# Tuning a minibinder against flavodoxin

Flavodoxin is a small electron-transfer protein that carries a flavin cofactor, and the one used here came from Gammaproteobacteria.

Target sequence: MLKIIFGTESGNAEMAAEDMATALNDSGITATAVAMDTYDVAEIANEEHIILMTSTYGEGELPMTAAPFYESLKASSPDLKGVKFSAFGLGDSTYETYNQAIKSLINLMQDLGAKQVGEPGFHDAALPYAVSDMAVCWASRQFIIAN

The starting binder was a helical minibinder of 94 residues: MSEKEKELMRLMEQTKEALKKLRELMKPLKDDEISVGYFNQLQRFFAWIQRKIKEGDPIEPLLKSAKNALHMMKKFEVYLKELIKEKRARGEIN

Predicted complex (target, then binder):
Amino acid sequence: MLKIIFGTESGNAEMAAEDMATALNDSGITATAVAMDTYDVAEIANEEHIILMTSTYGEGELPMTAAPFYESLKASSPDLKGVKFSAFGLGDSTYETYNQAIKSLINLMQDLGAKQVGEPGFHDAALPYAVSDMAVCWASRQFIIAN
Amino acid sequence: MSEKEKELMRLMEQTKEALKKLRELMKPLKDDEISVGYFNQLQRFFAWIQRKIKEGDPIEPLLKSAKNALHMMKKFEVYLKELIKEKRARGEIN
Repeated sequence: MLKIIFGTESGNAEMAAEDMATALNDSGITATAVAMDTYDVAEIANEEHIILMTSTYGEGELPMTAAPFYESLKASSPDLKGVKFSAFGLGDSTYETYNQAIKSLINLMQDLGAKQVGEPGFHDAALPYAVSDMAVCWASRQFIIAN
Repeated sequence: MSEKEKELMRLMEQTKEALKKLRELMKPLKDDEISVGYFNQLQRFFAWIQRKIKEGDPIEPLLKSAKNALHMMKKFEVYLKELIKEKRARGEIN
């Protein structure tokens, strides 16, 4: 089971995570999208491989659904040795804090011992590219084509 | 109906009208893969919000989603108008 744990403020990351889960399931990889604010952080040390997906809000802040996840993870500081993760960020390159939210999550996961697998994916709202297409294409390269 | 629910319905109507304008602008751009893909995403996002409203999702996140959808559509309208102007100047479309 591949969990896509998403943070969103305006719904785009949620829709993209749902579309990514659909694409992975259609290819034979069992996947589900889970909101960061409903995910039980106590289970994260038991995960084999997760996808972290979040938008960046305001001045590089985590969106509303991601902030509780980040704070809970930081406070409990579980040992994530043996946990693998891949990361996809939604941002806007017209801001100096472009994709800072996903970068903050990457840093926290690595500080806790998790191993990032593959290159991070990014979507840029300053360009007219569909977020779901970018997310699905990235996931396909990471999980369907590469293996 | 609460004031926030009335606001959401008004935003969804505005977004629906924005999609109608975008559909007209897309007519000369059928071969522009980037624009077609992005337009398709905007239609899907609108439908996604409609589904969440029907499912009874909380109003505050839905207001944020509807405002974002309208913003994305108006921004894309500006982009498409400029793209059409450029393509006409180059003789690529009528």

The site joined two parts of the target. One was a loop, Glu9 to Gly11, running into a helix bearing Asn12, Glu14, Met15, Glu18 and Asp19. The other was the loop from Ala125 to Ala130, followed by helical Val131, Ser132 and Asp133. The binder faced this acid-rich surface with its second and third helices.

Every structure and binding effect below was computed, so these are informed guesses rather than measurements. Each design was made from, and compared with, the best one so far, called the parent sequence.

## Design 1: Ile34 to Lys, Phe45 to Asn

Mutating Ile34 to Lys and Phe45 to Asn sent predicted affinity sharply down. Both positions lay on the binder's second helix, where Ile34 had rested against the target's Pro128 and Tyr129, and Phe45 had covered its Gly11, Asn12 and Met15. The variant could not be placed reliably on the target. Losing nonpolar cover at both spots was a plausible cause, and the starting binder remained the parent sequence.

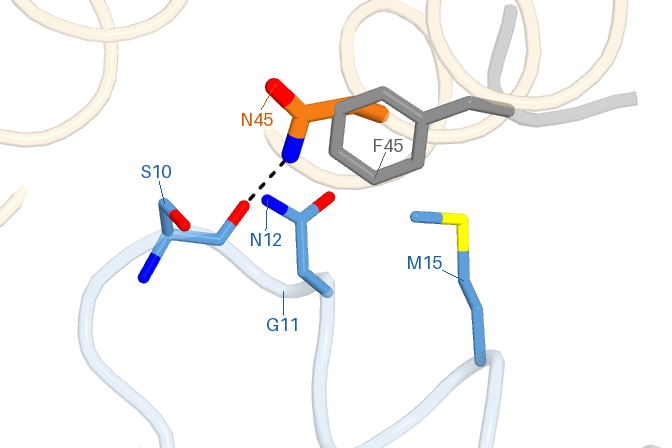
Phe45 to Asn near target Ser10, Gly11, Asn12 and Met15, with the old side chain gray, the new one orange and target residues blue, as in all close-ups. Throughout, dashed lines are the polar contacts of just the one model drawn; the discussion ignores those that don't recur across predictions.

## Design 2: Ile34 to Gln

With Ile34 to Gln, the binder was predicted to hold the target more tightly. Isoleucine had touched both Pro128 and Tyr129 of the target. Glutamine kept only Tyr129, while the binder's Phe76, on the third helix, came into contact with Pro128. A flexible, neutral side chain may have let the helices settle better around this loop. Gln34 was carried forward.

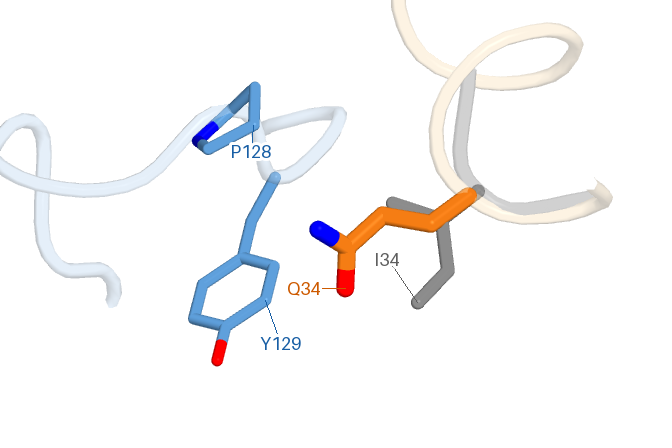
Ile34 to Gln beside target Pro128 and Tyr129.

## Design 3: Gly37 to Arg, Gln41 to Glu

With Gly37 to Arg and Gln41 to Glu introduced on the second helix, computed affinity rose. Glycine had only grazed the target's Ala130 and Asp133, whereas arginine formed a salt bridge with Asp133. In the parent sequence, Gln41 had touched Ala130 and hydrogen-bonded to the backbone of Ser132. Glu41 kept those contacts, added a backbone bond to Val131, and lay against Met15 and Val131.

Backbone NH groups at the start of a helix often lack partners, which could explain why a carboxylate suited this spot on an acidic target. The binder's Arg51 lost its salt bridge to Glu18. Both mutations were kept, though their shares of the gain could not be separated.

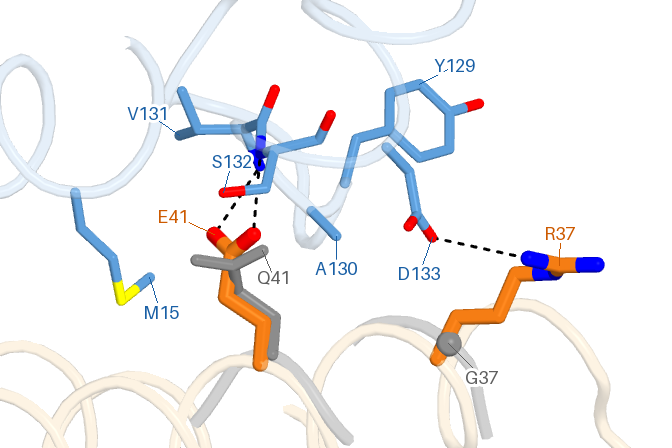
Gln41 to Glu and Gly37 to Arg, with target Met15 and Tyr129 through Asp133.

## Design 4: Arg37 to Glu, Arg51 to Phe

Arg37 to Glu and Arg51 to Phe, placed in the parent sequence, seemed highly unfavorable to modelled binding. No trustworthy complex emerged. Arg37 had paired with the target's Asp133, so glutamate would have exchanged attraction for repulsion. Arg51, further along the same helix, had been only brushing target Glu18. The charge reversal was the more obvious suspect, but neither mutation was tested alone, and both were dropped.

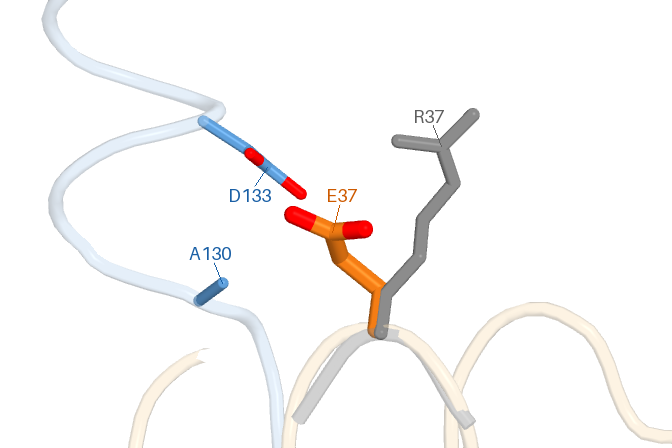
Arg37 to Glu, laid onto the earlier design's pose, near target Ala130 and Asp133.

## Design 5: Gln34 to Tyr, Glu41 to Asn

The model said that Gln34 to Tyr with Glu41 to Asn greatly weakened the interface. Tyr34 still leaned on the target's Tyr129, but without the hydrogen bond that glutamine had shown in the parent sequence. Asn41 touched only Ala130, giving up Met15 and the backbone bonds to Val131 and Ser132. It was probably too short to reach them. The binder's Lys75 also lost its bond to the backbone of Ala125. The pair was set aside.

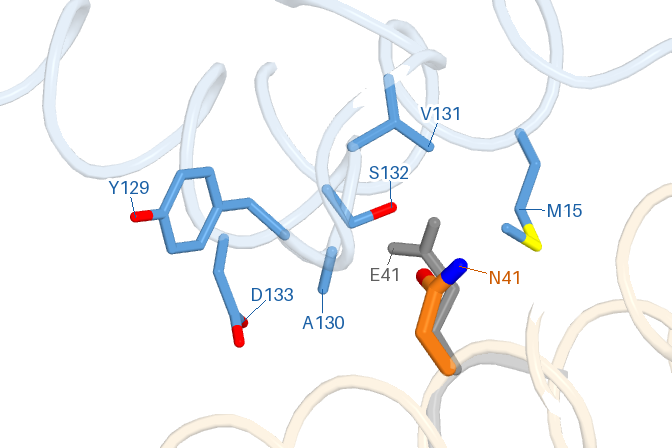
Glu41 to Asn, with target Met15 and Tyr129 through Asp133.

## Design 6: Glu41 to Ile, Trp48 to Val

The next pair, Glu41 to Ile and Trp48 to Val, was predicted to be strongly destabilizing for binding. The binder found no dependable position on the target. Isoleucine had no way to replace glutamate's hydrogen bonds to the target backbone. Trp48, two turns along the second helix, had spread over the target's Gly11, Glu14 and Met15 and hydrogen-bonded to Glu18, a span far beyond valine. Either loss might have been enough, and neither mutation was retained.

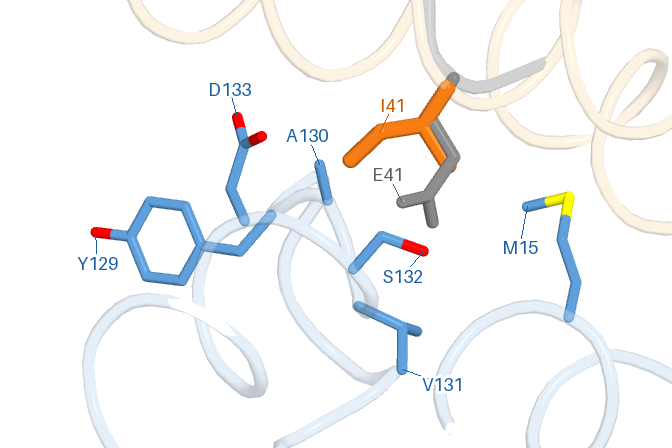
Glu41 to Ile, laid onto the earlier design's pose, with target Met15 and Tyr129 through Asp133.

## Design 7: Glu41 to Leu, Phe45 to Leu

For Glu41 to Leu with Phe45 to Leu, the affinity forecast was steeply down. The prediction did not settle on a convincing arrangement. Leu41 could not bond to the backbone of the target's Val131 and Ser132, and Leu45 offered no flat ring to lay over Gly11, Asn12 and Met15. Nonpolar character alone apparently could not serve both positions, so the parent sequence stayed.

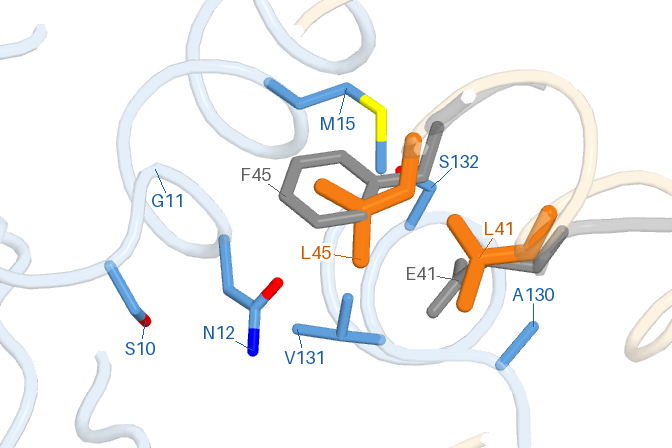
Glu41 to Leu and Phe45 to Leu, with target Ser10 through Asn12, Met15 and Ala130 through Ser132.

## Design 8: Lys75 to Gly, Phe76 to Ile

With Lys75 to Gly and Phe76 to Ile, the binder was expected to bind far less avidly. These third-helix neighbors had held one target loop, Lys75 by a hydrogen bond to the backbone of Ala125 and Phe76 by resting on Pro128. Neither replacement kept a lasting contact, and glycine may also have loosened the helix. On the second helix, Gln34 gained a bond to the backbone of Pro128, Tyr38 reached Ala130 and Glu41 pressed against Ser132. That evidently did not compensate, and the design was discarded.

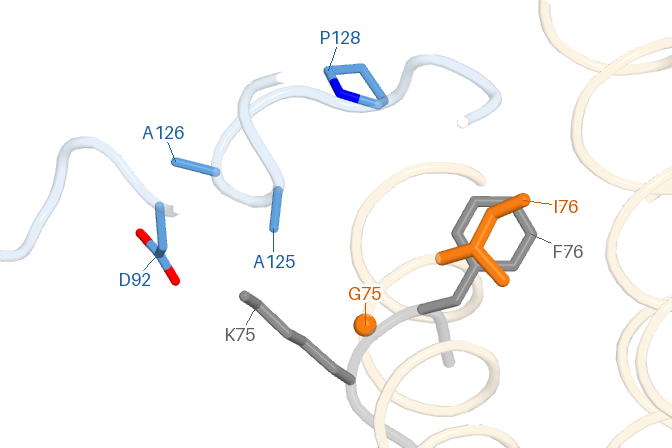
Lys75 to Gly and Phe76 to Ile near target Asp92, Ala125, Ala126 and Pro128.

## Design 9: Glu55 to Asn, Ser65 to Asn

Once Glu55 to Asn and Ser65 to Asn were introduced, predicted affinity increased. Position 55, on the second helix, had no regular contact with the target before or after. On the third helix, Asn65 bonded to the backbone of target Ser10 as serine had, and the binder's Asn68 now did so too. Meanwhile, Phe45 lost touch with Asn12, and Lys52 lost its salt bridge to Glu18.

A better hold on the Ser10 loop may have helped, as may removing a negative charge from a binder facing an acidic target. The contacts did not settle which. This became the parent sequence.

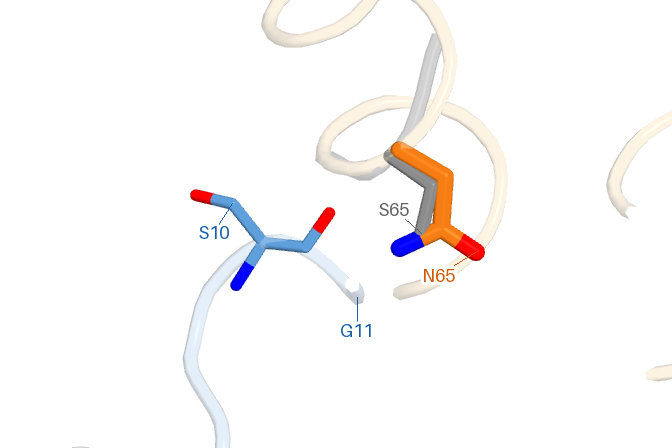
Ser65 to Asn beside target Ser10 and Gly11.

## Design 10: Arg44 to His, Tyr79 to His

Arg44 to His together with Tyr79 to His appeared unfavorable to predicted binding. Arg44, on the second helix, had formed a salt bridge with the target's Asp19. Histidine hydrogen-bonded to Asp19 and touched Met15, but being mostly uncharged, it probably supplied less attraction. On the third helix, His79 stayed against Pro128 as tyrosine had, though with a smaller ring. Neither mutation was carried forward.

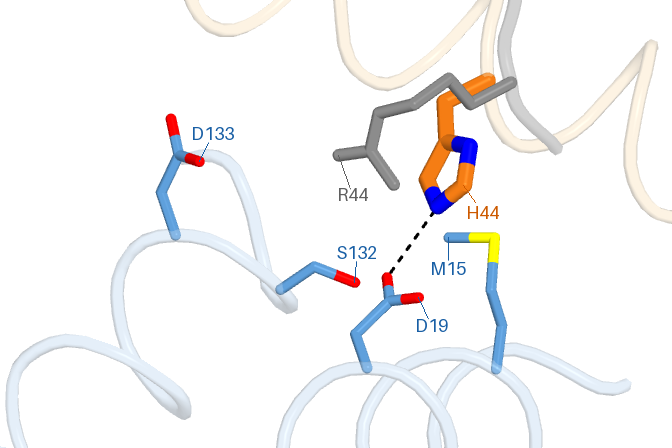
Arg44 to His, with target Met15, Asp19, Ser132 and Asp133.

## Design 11: Gln34 to Phe, Arg37 to Tyr

According to the model, Gln34 to Phe and Arg37 to Tyr severely weakened the interface. The variant had no well-defined docking position. Tyrosine could not reproduce Arg37's salt bridge with the target's Asp133, and phenylalanine put a rigid ring where glutamine had lain against Tyr129. As in design 5, the ring at position 34 came with a second mutation, so its own cost stayed uncertain. The parent sequence was unchanged.

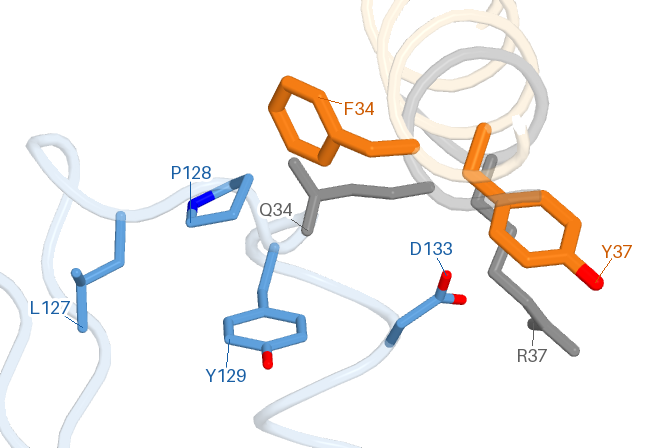
Gln34 to Phe and Arg37 to Tyr, with target Leu127, Pro128, Tyr129 and Asp133.

## Design 12: Met72 to Arg, Ile84 to Arg

Two third-helix mutations, Met72 to Arg and Ile84 to Arg, came out as stabilizing for computed binding. Methionine had simply rested against the target's Asn12. Arginine kept that contact and added a hydrogen bond, its long chain and polar tip both finding a use. Position 84 made no persistent target contact with either side chain, although extra positive charge could have helped at a distance. Both arginines entered the parent sequence.

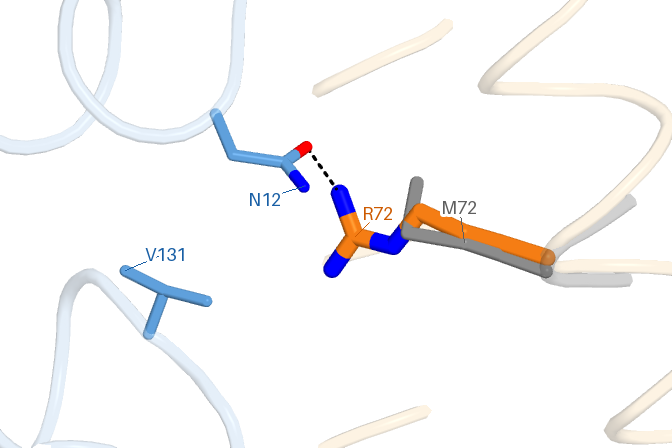
Met72 to Arg near target Asn12 and Val131.

## Design 13: Arg44 to Phe, Arg72 to Gln

Changing Arg44 to Phe and Arg72 to Gln brought predicted affinity a long way down. No credible complex was obtained. Phenylalanine could not replace the salt bridge to the target's Asp19, and glutamine shortened the side chain that had lain along and bonded to Asn12. The pair also removed two positive charges facing an acidic surface, which may have compounded the loss. It was not kept.

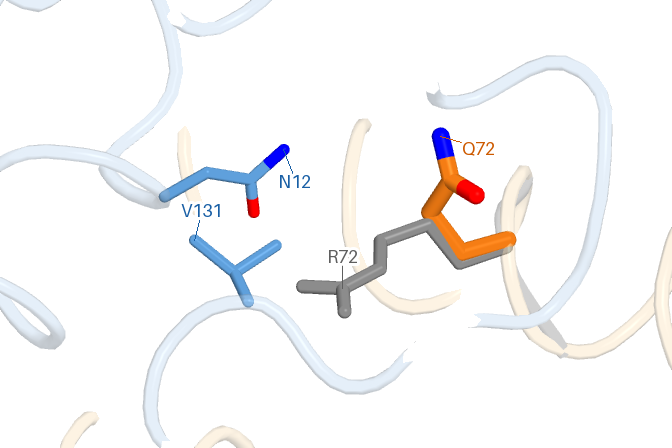
Arg72 to Gln, laid onto the earlier design's pose, near target Asn12 and Val131.

## Design 14: Trp48 to Asn

With Trp48 to Asn alone, the binder was predicted to bind much more loosely. Tryptophan had covered the target's Gly11, Glu14 and Met15 while donating a hydrogen bond to Glu18. Asparagine just skimmed Met15, and the binder's Asn65 lost its bond to Ser10 as well. This single mutation suggested that the large ring both filled its own patch and steadied neighboring contacts. Trp48 stayed.

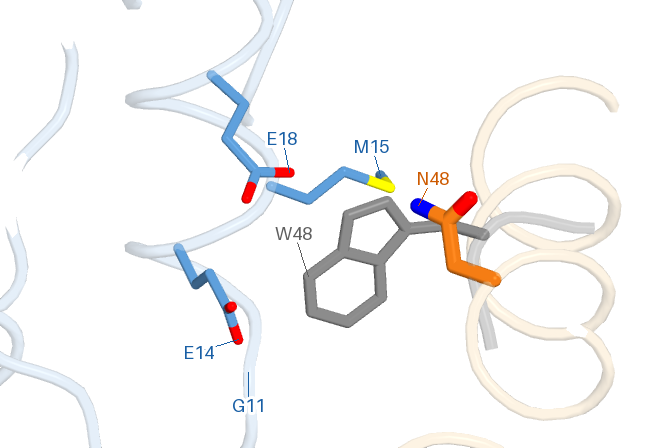
Trp48 to Asn, with target Gly11, Glu14, Met15 and Glu18.

## Design 15: Arg72 to Gln

With Arg72 to Gln introduced by itself, modelled affinity fell. Glutamine still hydrogen-bonded to the target's Asn12 but no longer lay along it, and the binder's Phe45 regained contact with that residue. The hydrogen bond alone therefore seemed insufficient, with arginine's length or charge supplying the rest. The drop was smaller than in design 13, implying that Arg44 to Phe had added its own cost there. Arg72 was retained.

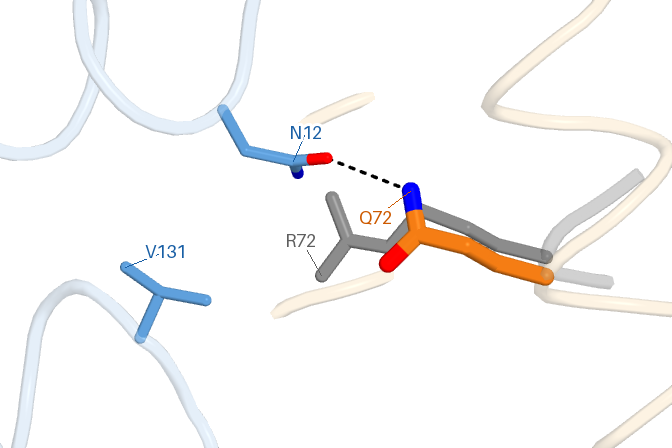
Arg72 to Gln near target Asn12 and Val131.

## Design 16: Lys75 to Trp, Tyr79 to Phe

Lys75 to Trp and Tyr79 to Phe, taken together, seemed inconsequential for predicted binding. Tryptophan gave up lysine's bond to the backbone of target Ala125 and instead lay across Ala126, Leu127 and Pro128. Phe79 stayed on Pro128, and the binder's Gln34 also reached it. Broader nonpolar contact may have offset the lost bond, and the tyrosine hydroxyl looked dispensable. With no clear gain, the parent sequence stood.

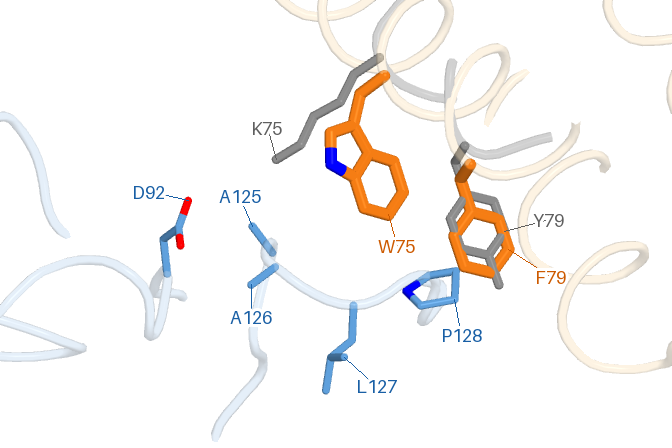
Lys75 to Trp and Tyr79 to Phe, with target Asp92 and Ala125 through Pro128.

## Design 17: Trp48 to Ile, Tyr79 to Phe

The model indicated that Trp48 to Ile with Tyr79 to Phe left the interface far weaker. Ile48 reached only the target's Met15, abandoning Gly11, Glu14 and Glu18. The binder's Asn65 lost its bond to Ser10, and Arg72 stopped lying against Asn12. Phe79 held on to Pro128 and had been tolerated in design 16, so the missing tryptophan was the likelier cause. The variant was dropped.

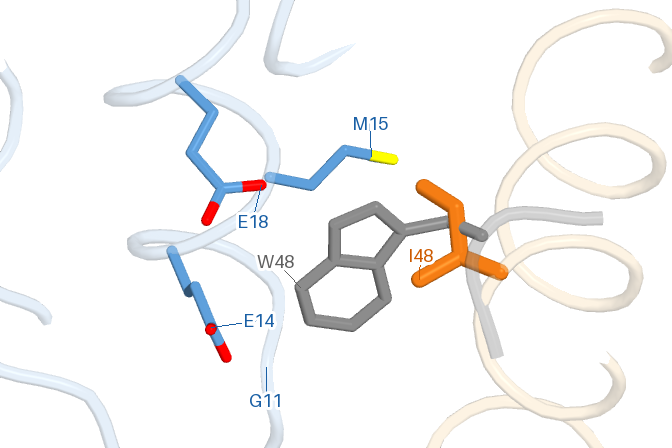
Trp48 to Ile, with target Gly11, Glu14, Met15 and Glu18.

## Design 18: Asn68 to Gln, Tyr79 to Lys

Asn68 to Gln with Tyr79 to Lys was judged heavily destabilizing for computed binding. Asn68, on the third helix, had hydrogen-bonded to the target's Asn12 and the backbone of Ser10. Glutamine touched both but bonded to neither, perhaps because its extra carbon misplaced the amide. Lys79 traded the ring contact with Pro128 for a bond to the backbone of Ala126. Either change could have been costly, and neither was kept.

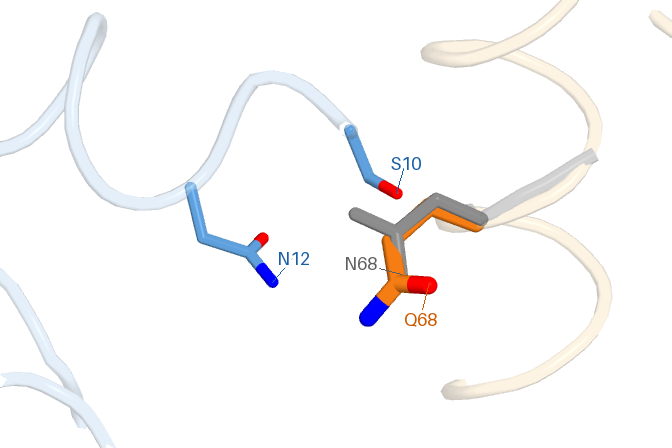
Asn68 to Gln beside target Ser10 and Asn12.

## What this target wants from a binder

The best sequence overall was design 12: MSEKEKELMRLMEQTKEALKKLRELMKPLKDDEQSVRYFNELQRFFAWIQRKIKNGDPIEPLLKNAKNALHRMKKFEVYLKELRKEKRARGEIN

It carried Ile34 to Gln, Gly37 to Arg, Gln41 to Glu, Glu55 to Asn, Ser65 to Asn, Met72 to Arg and Ile84 to Arg. Its interface was modelled with confidence, and its predicted binding was far better than that of the starting binder.

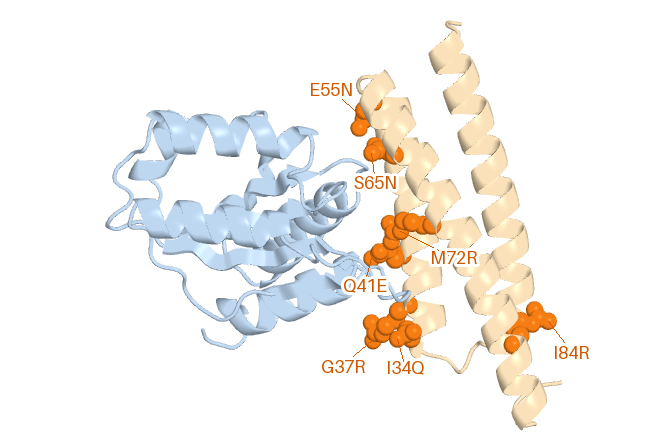
The whole final complex, with the target pale blue, the binder pale orange and side chains that differ from the start as orange spheres.

The predictions favored aromatic cover at two places. The binder's Trp48 and Phe45 lay over target Gly11 and Met15, with the clearest evidence for tryptophan, which also bonded to Glu18. Binder Tyr38, Phe76 and Tyr79 gathered around target Pro128, with flexible Gln34 beside Tyr129. Tryptophan at 75 with phenylalanine at 79 was tolerated.

They also favored polar side chains of the right reach: binder Glu41 for the backbone of target Val131 and Ser132, Asn65 and Asn68 for the Ser10 loop, and Arg72 for Asn12. Positive charges met the target's acids, with Arg37 at Asp133, Arg44 at Asp19, Lys52 at Glu14 and Lys64 at Glu9, though those two lysines were never varied.

The changes to avoid, on these predictions, were shrinking Trp48 and shortening Arg72. Designs also suffered when they put a short or nonpolar residue at 41, replaced Phe45, Arg37 or Arg44, lengthened Asn68, or stripped rings from around Pro128, although those lessons came from paired mutations and were less certain.